The target was the DUF305 domain-containing protein from Georgfuchsia toluolica.

Target sequence: MGGSDVPARYGATFARFASGMDLGMDKMMRDMHAPGYTGNADVDFLAMMIPHHEGAVEMARLVLIHGRDPLTRKLAEEIIASQVVEIEGMKRRLAILSAKSGPERDEFPALAGTRGSP

Starting binder sequence: MSEELSKEEKEFLKAIIDAFEKLVKEILDESDDPKTAFSLLKLFLKNLAKQGFNPEKIKEKKDAIDRMEKEAKDGDDDAKLILEFLEALRKLV

The two are predicted to dock like this:
Amino acid sequence: MGGSDVPARYGATFARFASGMDLGMDKMMRDMHAPGYTGNADVDFLAMMIPHHEGAVEMARLVLIHGRDPLTRKLAEEIIASQVVEIEGMKRRLAILSAKSGPERDEFPALAGTRGSP
Amino acid sequence: MSEELSKEEKEFLKAIIDAFEKLVKEILDESDDPKTAFSLLKLFLKNLAKQGFNPEKIKEKKDAIDRMEKEAKDGDDDAKLILEFLEALRKLV
């Protein structure tokens, strides 16, 4: 038996909130996985955490549009205000680390001659 | 003198302000909630100060927000003041 559309069942305002939350979650998960791992934990952390924070900001924005509880709304405001700055800081750091590519990552091309094979 | 922001710092601050302005405008457009917008502005400046940007210019903007909030009387005027403040934030750059 197929289920009903849960957002529509709870009224139009909640339907918009739930639809926005679902779309934001889907976008966040796609964006977190899209880069793939590079093998550099610092780069991979930043590449994943930027879209994770963007998703949190979107969810907080939706609560400020559709939510009514003052304490929940205050938490959402704090999320937005802090994470907008963190996102741009992470983007800046990621750009710096990504500019360090190519031969500067090959530390010792001659090391093959100094490490024995088993 | 290096009292002014470097080019890199200006670009970083501009990107932060652009992102924040978009969010505040969306909230004003969708909910017309200037009280939330004022709260966001205050919290945003607190977070910019944590980044070590020119603290005296940030203090000037915090003082301006406090004056605007004290003068706020109705929703239409509040939204206009908030939009003017968002434009003035670019002077931090």

All structures and binding outcomes described here come from prediction, and none from measurement.

The first mutant combined A15->K and I16->K in binder helix 1. A15 grazed target E88, and I16 packed against target V85 and E88. The pair was predicted to be strongly deleterious, and no reliable complex emerged. Although lysine could in principle pair with glutamate, a charge at position 16 may have spoiled the nonpolar contact with V85.

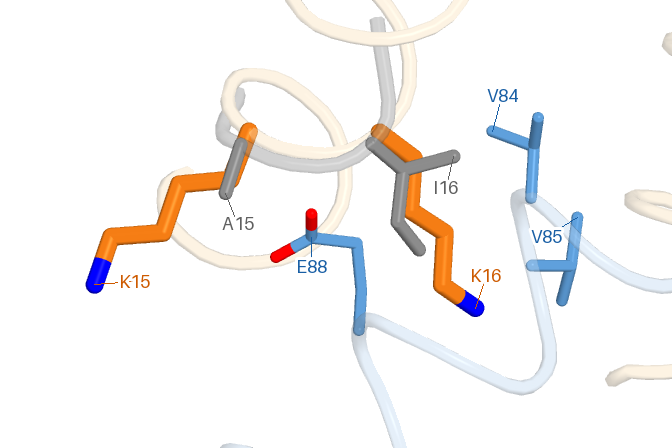
A15->K and I16->K near target V84, V85 and E88, with old side chains gray, new ones orange and target residues blue. Throughout, dashed lines are the polar contacts of just the one model drawn; only those that persist from model to model count as bonds in the text.

Next, E8->G was paired with L40->T. Binder E8, in helix 1, lightly touched target R92, while L40, in helix 2, rested on target E77 and I80. The modelled interaction became much weaker, leaving the binder without a dependable placement. Threonine offers I80 less nonpolar surface, and glycine can destabilize a helix, so either could have been responsible.

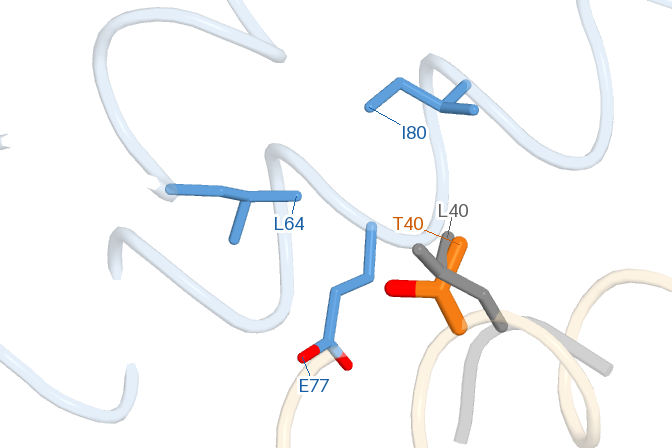
L40->T beside target L64, E77 and I80.

The replacements A19->M and S31->F enlarged two small binder residues. A19, in helix 1, brushed target V84 and E88, and the loop residue S31 brushed target I65. Together they were predicted to impair binding severely. The docking was uncertain, perhaps because one or both sites lacked room for the added bulk.

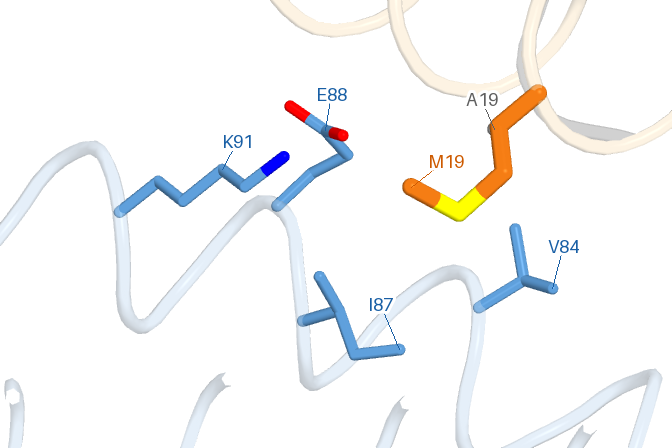
A19->M near target V84, I87, E88 and K91.

Another mutant carried A15->H and F44->Y. Binder A15 lay just against target E88, and F44, in helix 2, made marginal contact with target A81 and V85. The predicted effect was strongly deleterious, with no credible binding mode. Histidine may have crowded position 15, or the tyrosine hydroxyl may have entered nonpolar surroundings.

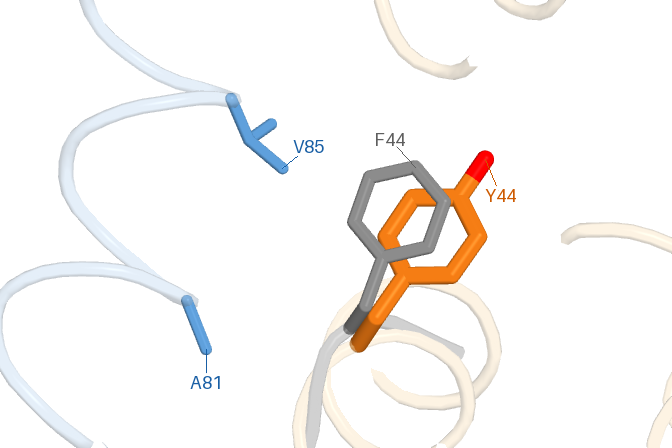
F44->Y with target A81 and V85.

F44->Y was also tried with S31->A, altering the binder's light contacts with target A81 and V85 and with target I65, respectively. The modelled interaction again weakened greatly, and no trustworthy arrangement was found. The recurrence cast suspicion on the tyrosine, although the serine hydroxyl might also have mattered to the loop.

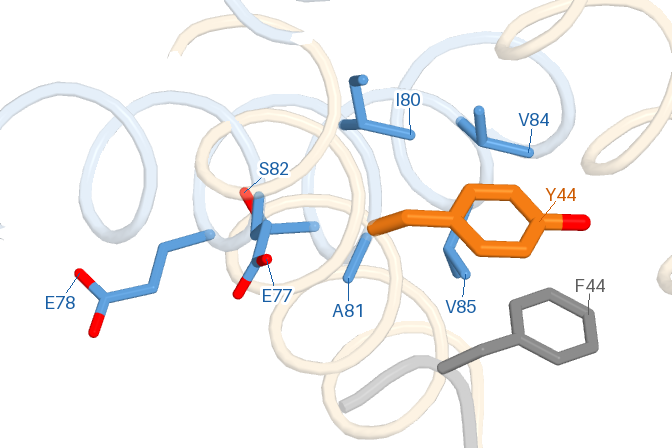
F44->Y laid onto the earlier design's pose, near target I80, A81, V84 and V85.

E26->V and E30->W removed two acidic side chains from binder helix 1. Both glutamates formed salt bridges with target R61; E26 also packed against that arginine, and E30 against target I65. A large loss of binding was predicted, and the complex could not be modelled with confidence. Neither new residue could balance the charge of R61, a plausible cause alongside the bulk of tryptophan.

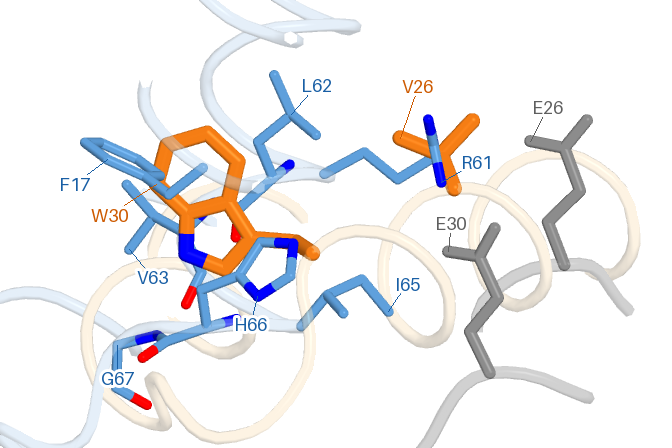
E26->V and E30->W laid onto the earlier design's pose, near target R61, L62 and I65.

The following mutant joined E30->I to F44->Y. Binder E30 engaged target R61 and I65, while F44 skimmed target A81 and V85. This combination was predicted to be highly deleterious and gave no reliable docking. Isoleucine could not preserve the salt bridge, but its effect was inseparable from that of the tyrosine.

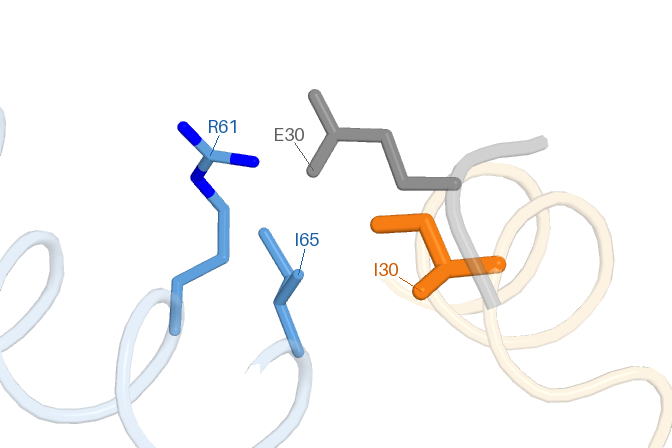
E30->I beside target R61 and I65.

L23->M and E30->D were conservative replacements in binder helix 1, where L23 packed against target V57 and E30 contacted target R61 and I65. The modelled interaction got weaker. M23 touched V57 and also R61, while D30 kept both the salt bridge and the I65 contact. These contacts did not explain the decline, though aspartate's lower helix propensity could have contributed.

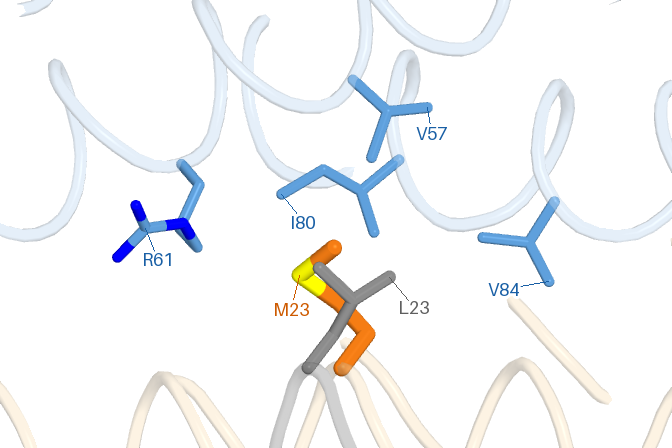
L23->M among target V57, R61, I80 and V84.

D33->Y and Q51->W introduced aromatic rings. Binder D33, in a loop, formed a salt bridge with target R73, and Q51, in helix 2, leaned on target V85. The mutant was predicted to impair binding greatly, and its position on the target was unresolved. The lost charge pair, a poor fit of either ring, or both may have been to blame.

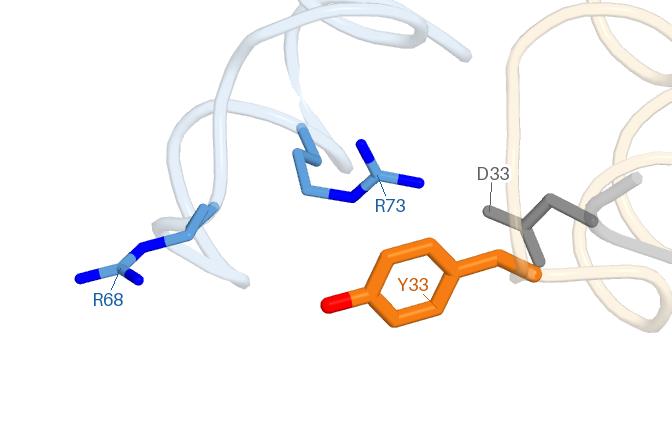
D33->Y laid onto the earlier design's pose, near target R68 and R73.

The starting design, still the running best, next received E8->D and N47->Q. Binder E8 only just reached target R92, and N47, in helix 2, packed against target A81 and S82. The pair was predicted to be beneficial and became the running best. D8 formed a salt bridge with R92, while Q47 retained A81 and S82 and added target V85. The shorter acid may have aligned better with the arginine, and the longer amide probably covered more of the target helix, but their shares of the gain were unknown.

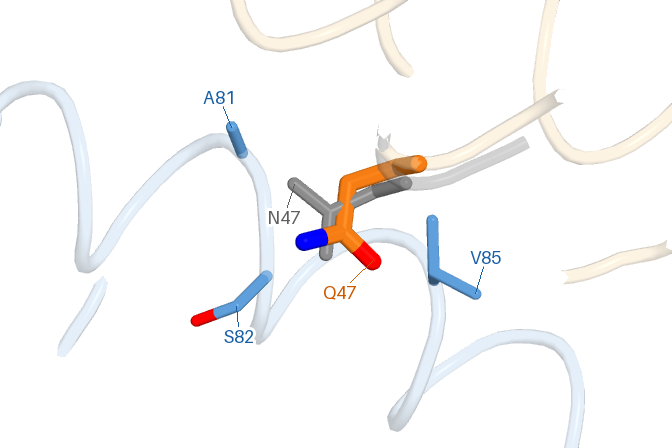
N47->Q against target A81, S82 and V85.

On this background, L23->I was combined with L43->P. Binder L23 contacted target V57, and L43, in helix 2, packed against target E77 and E78. The modelled interaction got stronger, and both replacements were carried forward. I23 reached target I80 as well as V57, whereas P43 only grazed target E77 and A81. Binder L40 gained target L64, although the D33 salt bridge to target R73 and the Q47 contact with target V85 were lost. Proline usually disturbs helices, but here a small shift may have seated the nonpolar side chains better.

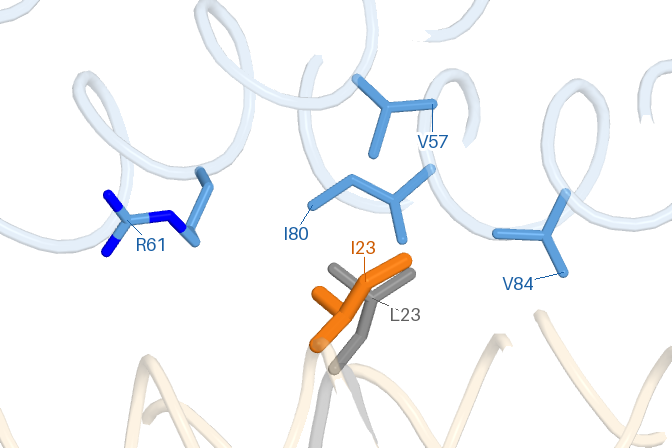
L23->I among target V57, R61, I80 and V84.

A15->F and S31->A were then introduced. In the running best, binder A15 packed against target E88, and S31 barely met target I65. The outcome was predicted to be strongly deleterious, with no convincing complex. Phenylalanine, like lysine and histidine before it, may have been too large for position 15, although each had come with a second replacement.

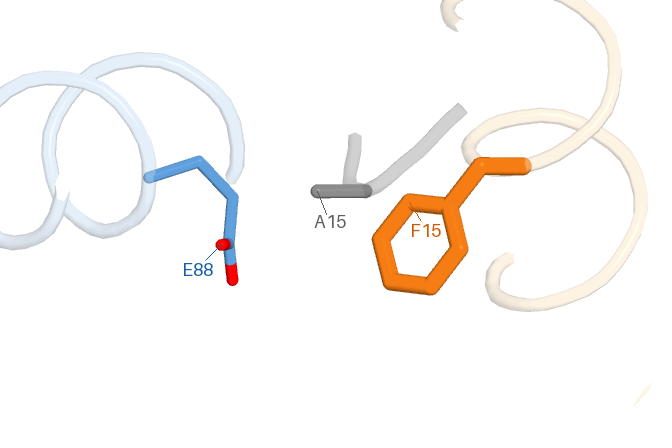
A15->F laid onto the earlier design's pose, beside target E88.

A further mutant contained I23->T and S31->I. Binder I23 spanned target V57 and I80, and S31 lay at the edge of target I65. Predicted binding was severely impaired, and no dependable docking remained. Threonine keeps the branching of isoleucine but is smaller and polar, probably a poor match for this greasy patch. Alternatively, the loop may have needed its serine.

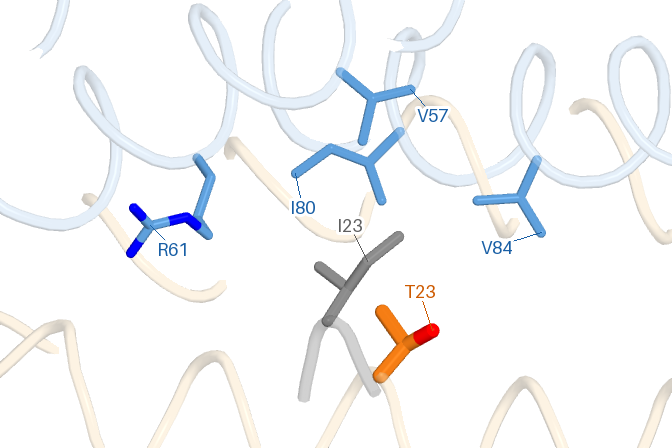
I23->T laid onto the earlier design's pose, near target V57, R61, I80 and V84.

E26->S was tested with E69->Q. Binder E26 packed against and formed a salt bridge with target R61, but also sat near the like charge of target E58. Binder E69, in helix 3, had no persistent target contact. The pair was predicted to improve binding and became the running best. S26 hydrogen-bonded to R61, and Q69 remained clear of the target. Serine probably relieved repulsion from E58 while binder E30 still supplied a charged partner for R61, though a contribution from Q69 could not be excluded.

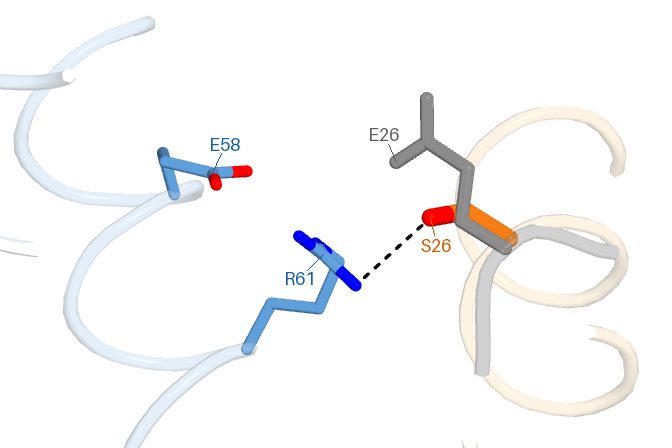
E26->S with target E58 and R61.

F20->H and I27->D made binder helix 1 more polar. F20 lightly contacted target I80 and V84, and I27 packed along target R61. The modelled interaction became far weaker. H20 packed against V84 and D27 formed a salt bridge with R61; binder T36 gained a hydrogen bond to the backbone of target L64, and P43 packed against target E77. However, binder I23 lost target V57, and E30 lost target I65. The new contacts apparently did not compensate for disrupted nonpolar packing.

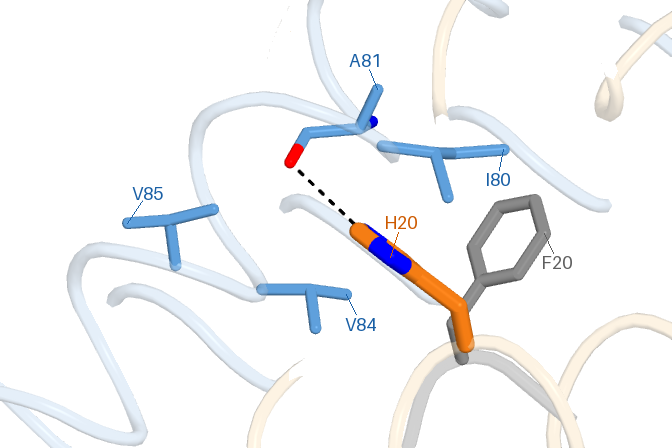
F20->H near target I80, A81, V84 and V85.

V24->I and K25->R altered neighboring residues of binder helix 1, neither in steady contact with the target. The mutant was predicted to be deleterious. The new side chains also stayed off the target, so the contacts offered no explanation; a change in the binder's own packing was possible.

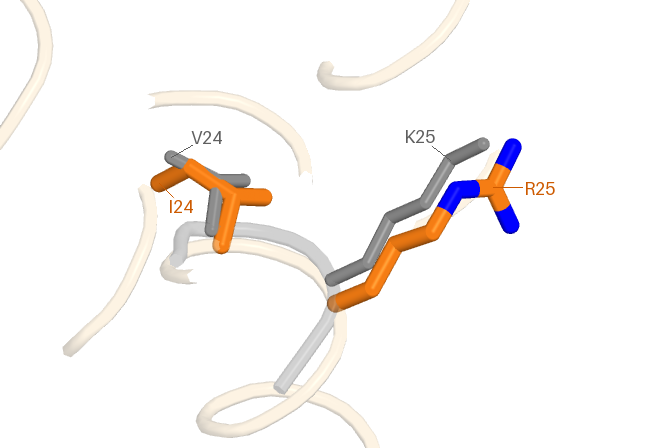
V24->I and K25->R, with no target residue close enough to be drawn.

A49->E, in binder helix 2, was paired with F85->H, in binder helix 4. Neither original residue consistently touched the target. These replacements were predicted to impair binding. They made no steady target contacts either, but binder S26 lost its hydrogen bond to target R61. Exchanging nonpolar residues for polar ones may have unsettled the fold and affected the interface indirectly.

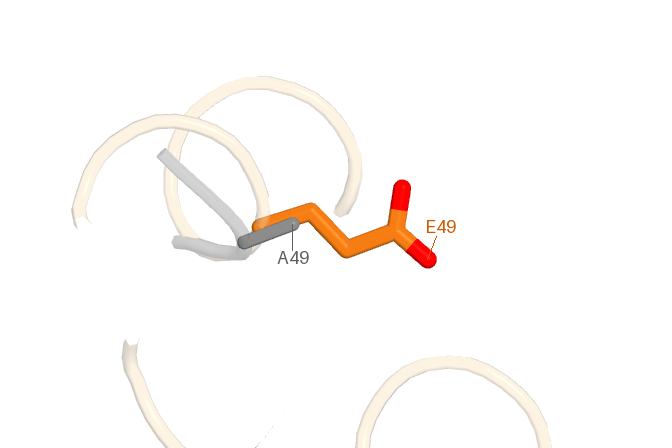
A49->E, with no target residue near enough to be drawn.

The best design overall carried E8->D, L23->I, E26->S, L43->P, N47->Q and E69->Q. Its predicted binding was much stronger than that of the starting design, and its interface was modelled with confidence.

Final binder sequence: MSEELSKDEKEFLKAIIDAFEKIVKSILDESDDPKTAFSLLKPFLKQLAKQGFNPEKIKEKKDAIDRMQKEAKDGDDDAKLILEFLEALRKLV

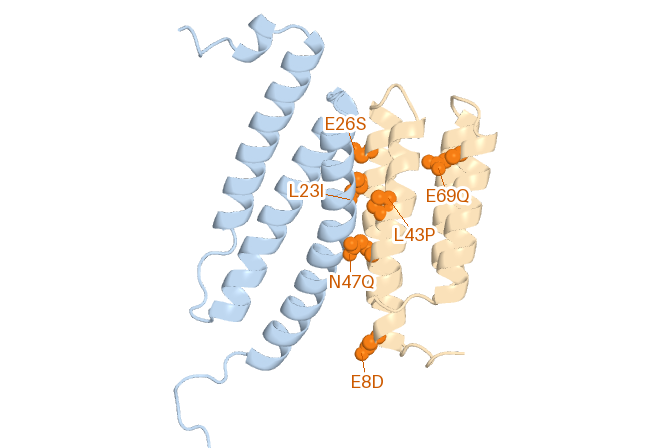
The whole final complex, with the target pale blue, the binder pale orange and side chains that differ from the start as orange spheres.

Overall, the predictions favored nonpolar packing from binder helices 1 and 2: F12 on target E88, G89 and R92; I16 on V85 and E88; a small A19 on E88; I23 on V57 and I80; I27 on R61; and L40 on L64, E77 and I80. Around these they favored polar partners, with a neutral S26 and an acidic E30 sharing target R61, T36 hydrogen-bonding to target R73, and S39 to target E77. Binder Q47 covered target A81, S82 and, once again in the final model, V85, which Q51 also touched. The salt bridges from binder D8 and D33 were not among the main final contacts.

Because replacements always came in pairs, the cautions were tentative. The predictions disfavored polar or charged replacements at binder positions 16, 20, 23, 27 and 40, bulk at 15 and 19, tyrosine at 44, and loss of S31 or E30. They favored meeting target R61 without placing an acid next to target E58, while keeping the nonpolar contacts and the binder's fold intact.